Side-chain swaps in a nanobody against a bacterial aldehyde-activating protein

Target, aldehyde-activating protein: MKTTYHDSCHCGAVRYAAALDLSEGVRRCNCSYCAKTRYAKAFTGDDELTILAGKEMLADYRGPDSVWPEDHIHHRFCTRCGVQVFSRGYLENFGGWFYAVNTATLDDASDEELAAAPIIYENGREDRQEEAPAVTSYL

Starting nanobody, numbered sequentially along its chain: QLQLVESGGGLVQAGGSLRLSCTASGSTLRLGWFRQGPGKEREFVAYIKISDGSTYYADSVKGRFTISRDNAKNTLYLQMNSLKSEDTAVYYCAALYNEGGINYVVWGKGTRVTVSS

Computed backbone of the complex, before any changes:
Amino acid sequence: MKTTYHDSCHCGAVRYAAALDLSEGVRRCNCSYCAKTRYAKAFTGDDELTILAGKEMLADYRGPDSVWPEDHIHHRFCTRCGVQVFSRGYLENFGGWFYAVNTATLDDASDEELAAAPIIYENGREDRQEEAPAVTSYL
Amino acid sequence: QLQLVESGGGLVQAGGSLRLSCTASGSTLRLGWFRQGPGKEREFVAYIKISDGSTYYADSVKGRFTISRDNAKNTLYLQMNSLKSEDTAVYYCAALYNEGGINYVVWGKGTRVTVSS
């Protein structure tokens, strides 16, 4: 069941609301972007995230591999504090555009709620996202 | 360093066929074809995902173009059938490559395809 969470970057300049069902899983990936940012992400639809403040403080980062159709991923981060808050991307099986939300920004998710969420590991380094990588303990 | 070399371009009449090839070595994750027509931006044509062999095509080429790979020769192919004048472009081979845990894209220099009516 989806719950509306309220999210912020560390300095508070960027605030947003996201409807998430954490029981669907929190994804951790060993691709270089996800590994470097320590990205624990939950997915939701393009119409399920609303920016409440600080839209002007959001930068847009696209990685060097974003030329492929399924990798139209826009990583957004706060220009003041550097926190990566969410990504907007395209997946055909979501009917097109979607959000990935950094679960570390969920200000009103309890520790118990986050701990109960299933972790789904992805081997993005080898382009085998449906499989867990051999080593997950550091993700 | 990964190097990509395309070949097989040329002049062909509408309705004809061409086969492009691209040699790519190293630890590639995806191999694909992009094209750039006169006065246009580079656009996606097709790619193959190395991990499971899955293929993906732009709508404009579905049913006419077939991407394939010979693993033993590290060679990527694009079979282009039923060619149309709008297929005229420089065709670029591209590889998603992993080195030192970093993914990046390498582009070939391109091969010209001209489809005359």

Every structure and binding outcome described here is computed, and none is measured.

Step 1. Problem: The parent, meaning the best design so far, receives S51N and N103F. Binder S51 hydrogen-bonds to the backbone of target D127 and touches R128, while binder N103 rests on target D65. Determine whether predicted binding rises after these swaps. Solution: No, it falls, and the starting design remains the parent. The variant has no reliable modelled placement, and neither swap can be blamed alone.

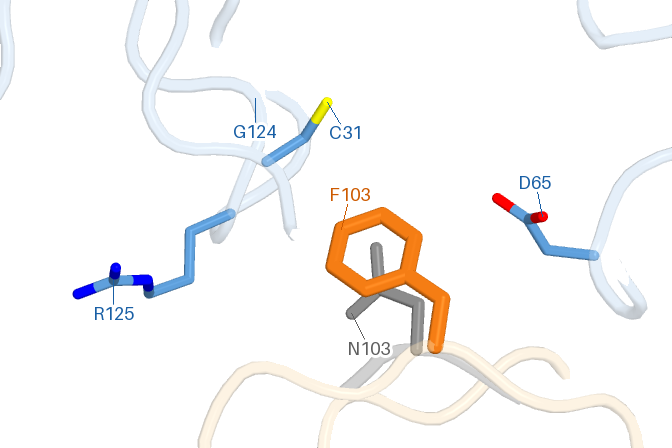
N103F is shown near target D65, G124 and R125, with the old side chain gray, the new one orange and target residues blue. Only one of the repeated predictions is pictured each time, with dashes for its possible hydrogen bonds; the text goes by what most predictions agree on, which may be fewer bonds.

Step 2. Problem: Binder R30 lies against target W68 and forms salt bridges with D71 and D127. Does R30G strengthen the binder's predicted hold? Solution: No, modelled binding gets much weaker, and the swap is dropped. No dependable pose emerges, probably because glycine supplies neither the charge nor the packing of arginine.

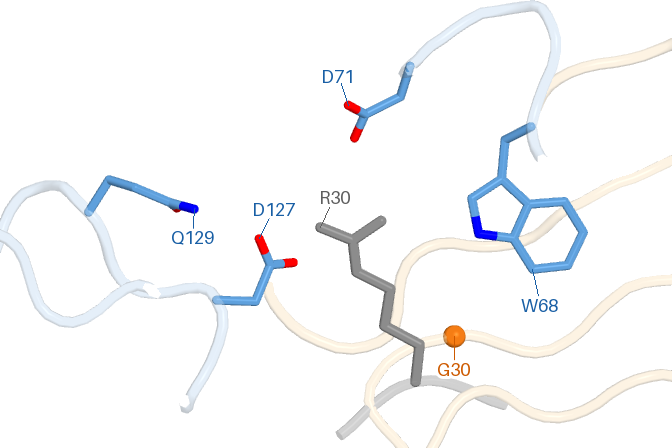
R30G is shown with target W68, D71, D127 and Q129.

Step 3. Problem: Binder L29 sits against target E126 and D127, and binder N98 grazes target R125. Does the variant with L29D and N98D retain less predicted affinity than the parent? Solution: Yes, far less, so the parent stays. The new contacts are uncertain, but adding negative charge beside an acidic loop plausibly causes repulsion.

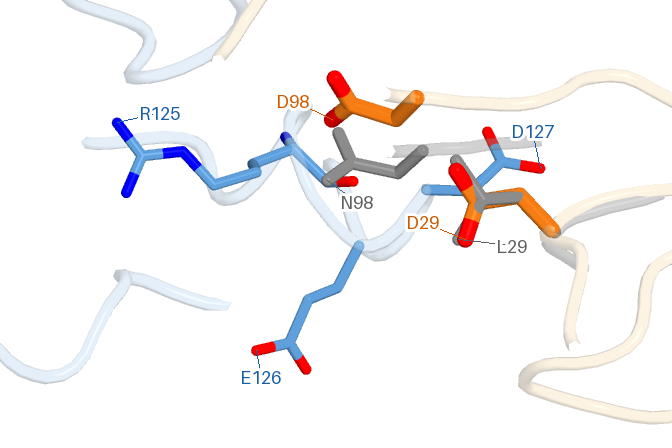
L29D and N98D are laid onto the parent's pose beside target R125, E126 and D127.

Step 4. Problem: Binder K49 hydrogen-bonds to target Q129 and the D127 backbone, on the loop that binder L29 also touches. Do L29K and K49Y together impair predicted binding? Solution: Yes, severely, and both are discarded. The variant cannot be placed with confidence. Losing the leucine's packing, the lysine's bonds or both could be responsible.

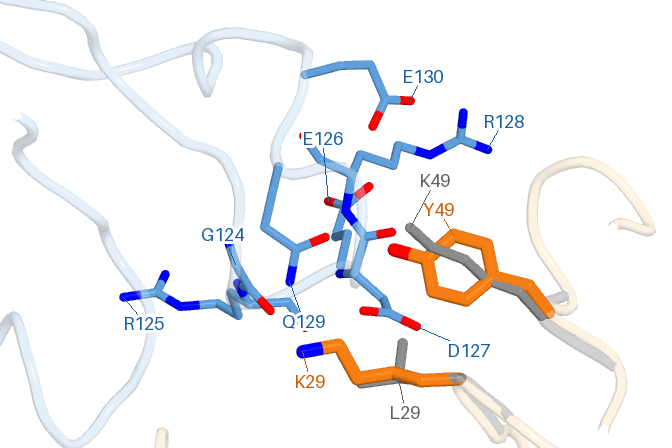
K49Y and L29K are laid onto the parent's pose along target G124 to E130.

Step 5. Problem: Binder A95 only brushes target W68, whereas binder L96 packs against target D65 and W68. Determine whether predicted binding rises after A95V and L96V. Solution: No, it falls, leaving the parent unchanged. The pose is unresolved. A shorter side chain at 96 may reach the target poorly, though the swap at 95 could also contribute.

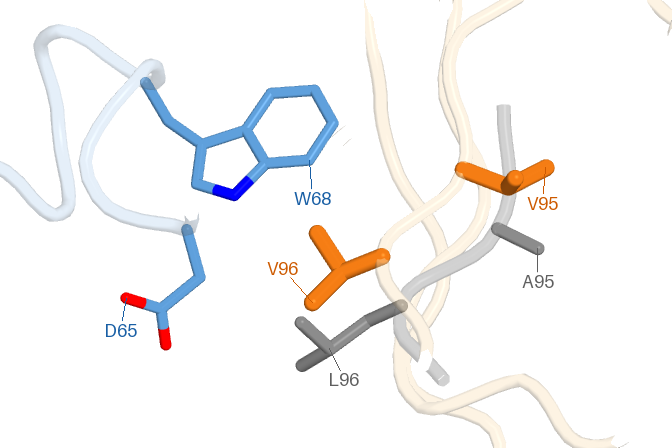
L96V and A95V are shown with target D65 and W68.

Step 6. Problem: K49D alone replaces the binder lysine that bonds to target D127 and Q129. Does it strengthen predicted binding? Solution: No, binding is predicted to be much weaker, and K49 stays. There is no trustworthy pose, but aspartate is probably too short to keep those bonds and may repel target D127.

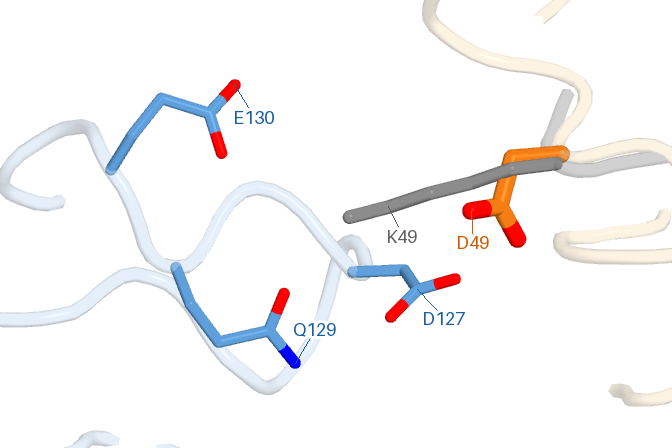
K49D is laid onto the parent's pose near target D127, Q129 and E130.

Step 7. Problem: Binder Y56 leans on target E70, and binder K49 engages target D127 and Q129. Does the variant with K49N and Y56K retain less predicted affinity than the parent? Solution: Yes, much less, and it is set aside. Its contacts are undetermined. Every replacement of K49 so far accompanies a large loss, suggesting that the lysine matters, although Y56K may share the blame.

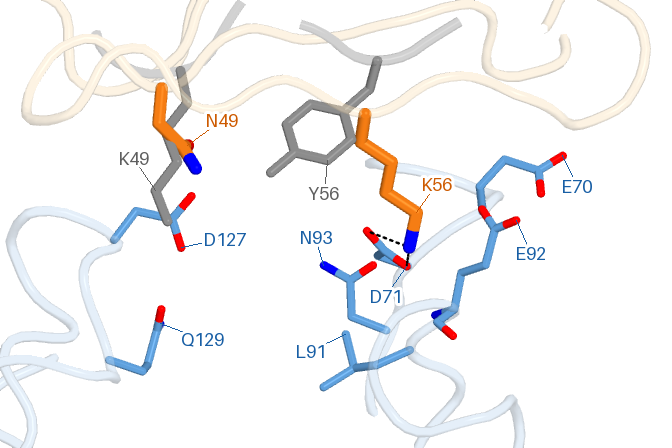
Y56K and K49N are shown with target E70, E92, D127 and Q129.

Step 8. Problem: Binder V105 makes only glancing contact with target P64, D65, V67 and W68. Does V105L impair predicted binding? Solution: No, it is left about the same, and the parent keeps valine. The longer leucine settles against target P64, V67 and W68, but this extra packing apparently adds little.

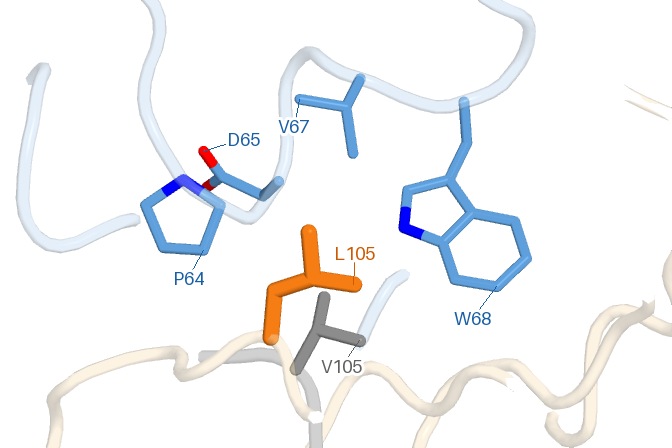
V105L is shown with target P64, D65, V67 and W68.

Step 9. Problem: R30L puts a hydrophobic side chain where the binder's arginine meets target W68, D71 and D127. Determine whether predicted binding rises. Solution: No, it falls steeply, and R30 stays. No convincing pose results. Since leucine and glycine both fare badly, the salt bridges probably supply something that bulk alone cannot.

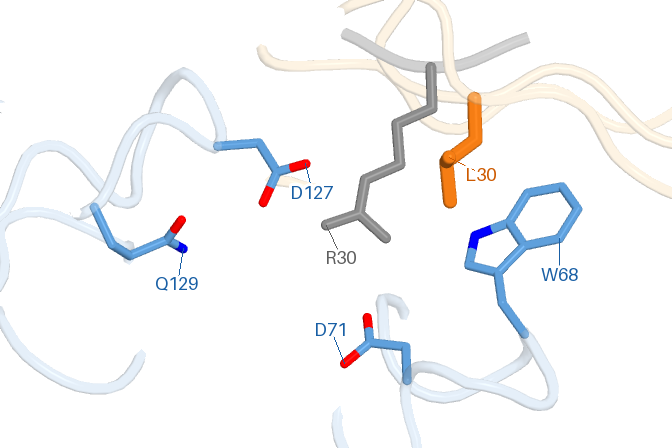
R30L is shown with target W68, D71, D127 and Q129.

Step 10. Problem: Binder A94 scarcely reaches target W68, and binder N103 rests on target D65. Do A94L and N103W strengthen the predicted hold? Solution: Yes, modelled binding strengthens, and this variant becomes the parent. L94 now presses on target W68, while W103 keeps the contact with target D65. Elsewhere, binder K49 gains a salt bridge to target D127, and binder Y47 loses its hydrogen bond to target E70. Better burial of W68 may explain the gain, but this step cannot separate the swaps.

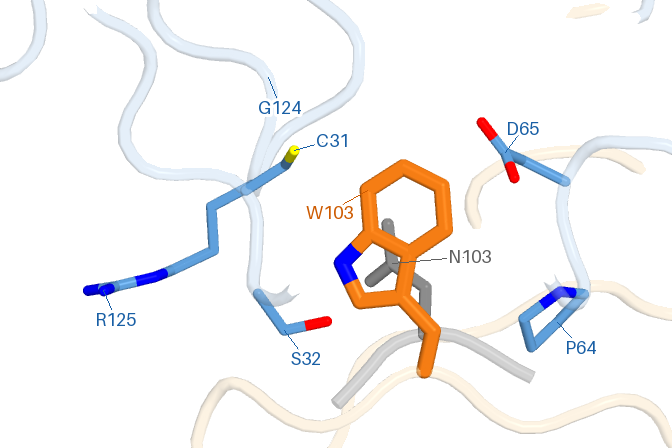
N103W is shown with target C31, S32, D65 and G124.

Step 11. Problem: Binder G32 lies just within reach of target W68, and binder Y56 touches target E70 and hydrogen-bonds to N93. Does the variant with G32E and Y56L retain less predicted affinity than the parent? Solution: Yes, far less, so neither swap is kept. Its placement is uncertain. Glutamate may crowd target W68, and leucine lacks tyrosine's hydrogen-bonding hydroxyl.

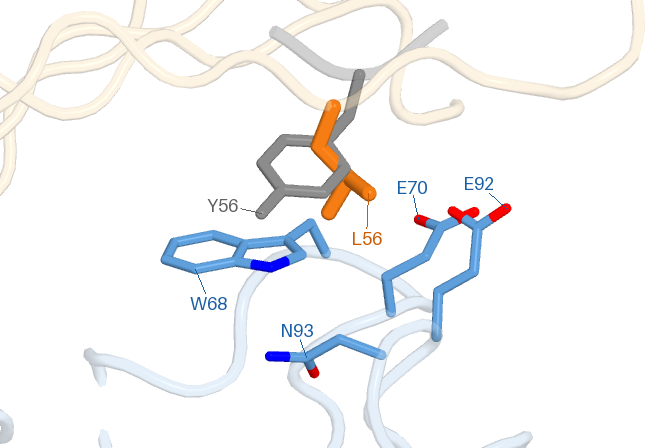
Y56L is shown with target W68, E70, E92 and N93.

Step 12. Problem: Binder L94 presses on target W68. Does L94A, which restores alanine while keeping binder W103, impair predicted binding? Solution: Yes, it is impaired, so L94 stays. Alanine hardly reaches W68, and binder F44 also loses contact with that ring. This isolates a contribution from leucine, most likely through hydrophobic packing.

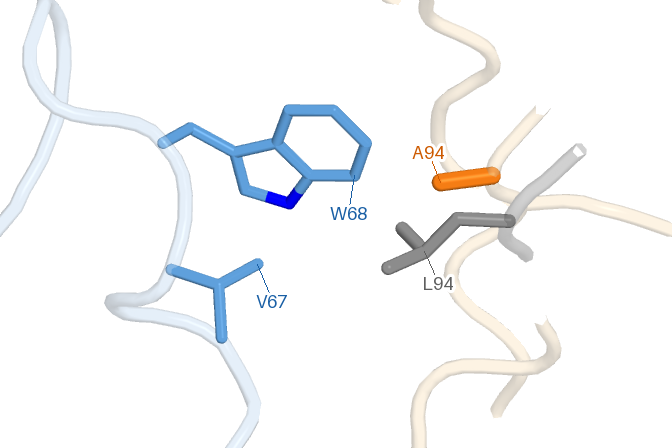
L94A is shown with target V67 and W68.

Step 13. Problem: In this parent, binder L96 lies against target D65. Determine whether predicted binding rises after L96K. Solution: No, it falls, and L96 is retained. The lysine touches target W68 and forms salt bridges with D65 and D71, so its contacts do not explain the loss. Perhaps stripping water from its charge costs more than the bridges repay.

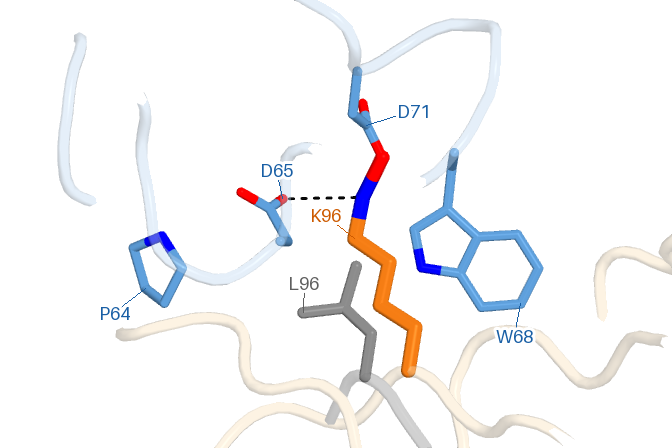
L96K is shown with target P64, D65, W68 and D71.

Step 14. Problem: Binder Y47 rests against target W68. Does Y47R strengthen the binder's predicted hold? Solution: Yes, modelled binding strengthens greatly, making this the new parent. R47 keeps the contact with target W68 and forms a salt bridge with E70, while binder Y56 gains a hydrogen bond to target E92. Arginine probably suits this spot because its long chain can lie on the ring while its charged tip meets the glutamate.

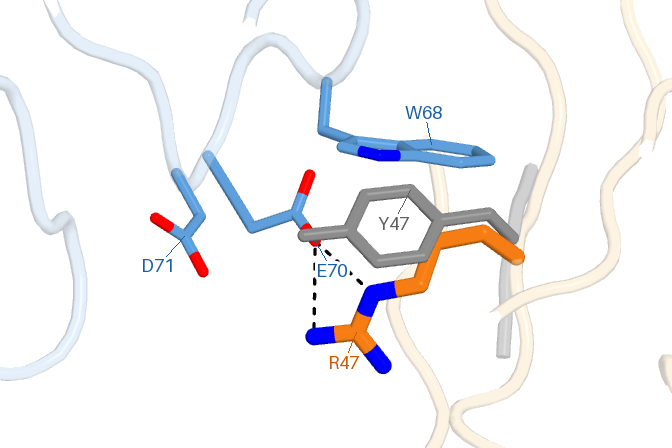
Y47R is shown with target W68, E70 and D71.

Step 15. Problem: Binder W103 sits against target C31 and D65. Does the W103S variant retain less predicted affinity than the parent? Solution: No, it holds more, and the swap is kept. S103 still touches target D65 and now hydrogen-bonds to S32, in a target helix. A small hydroxyl side chain seems to suit this polar site better than a bulky ring.

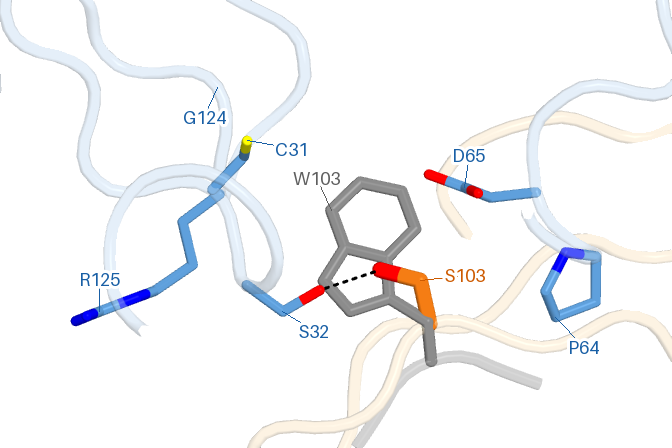
W103S is shown with target C31, S32, D65 and G124.

The best design overall differs from the start by Y47R, A94L and N103S. It is predicted to bind far better, and its interface is modelled with confidence.

Final nanobody: QLQLVESGGGLVQAGGSLRLSCTASGSTLRLGWFRQGPGKEREFVARIKISDGSTYYADSVKGRFTISRDNAKNTLYLQMNSLKSEDTAVYYCLALYNEGGISYVVWGKGTRVTVSS

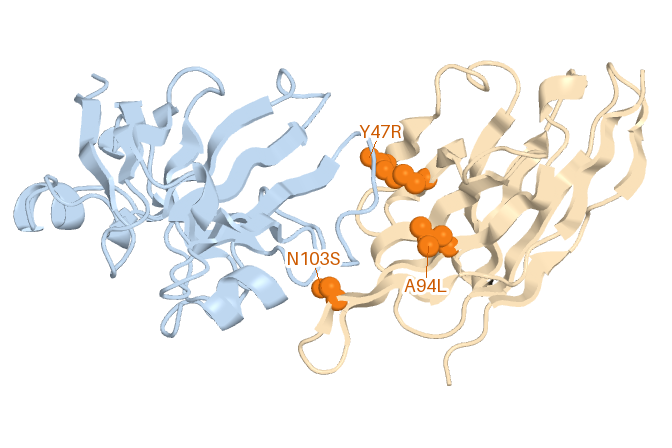
The whole final complex is shown with the target pale blue, the binder pale orange and the side chains that differ from the start as orange spheres.

The predictions favor a binder that surrounds target W68 and offers well-placed positive charges to the acidic loop residues nearby. On the binder, that means arginine at 30 for target D71 and D127, arginine at 47 for target E70, and leucines at 94 and 96 against the W68 ring. Serine is preferred to tryptophan at binder position 103, where it can bond to target S32. Binder L29 and Y56 appear worth keeping, although they are changed only in paired swaps. Binder K49 also resists the replacements tried, despite not being among the final model's main contacts.

The predictions argue against acidic side chains facing target E126 and D127, against giving up binder R30, and against lysine at binder position 96. Added contacts are not enough by themselves, as neither the salt bridges at 96 nor the extra packing at 105 improves computed binding.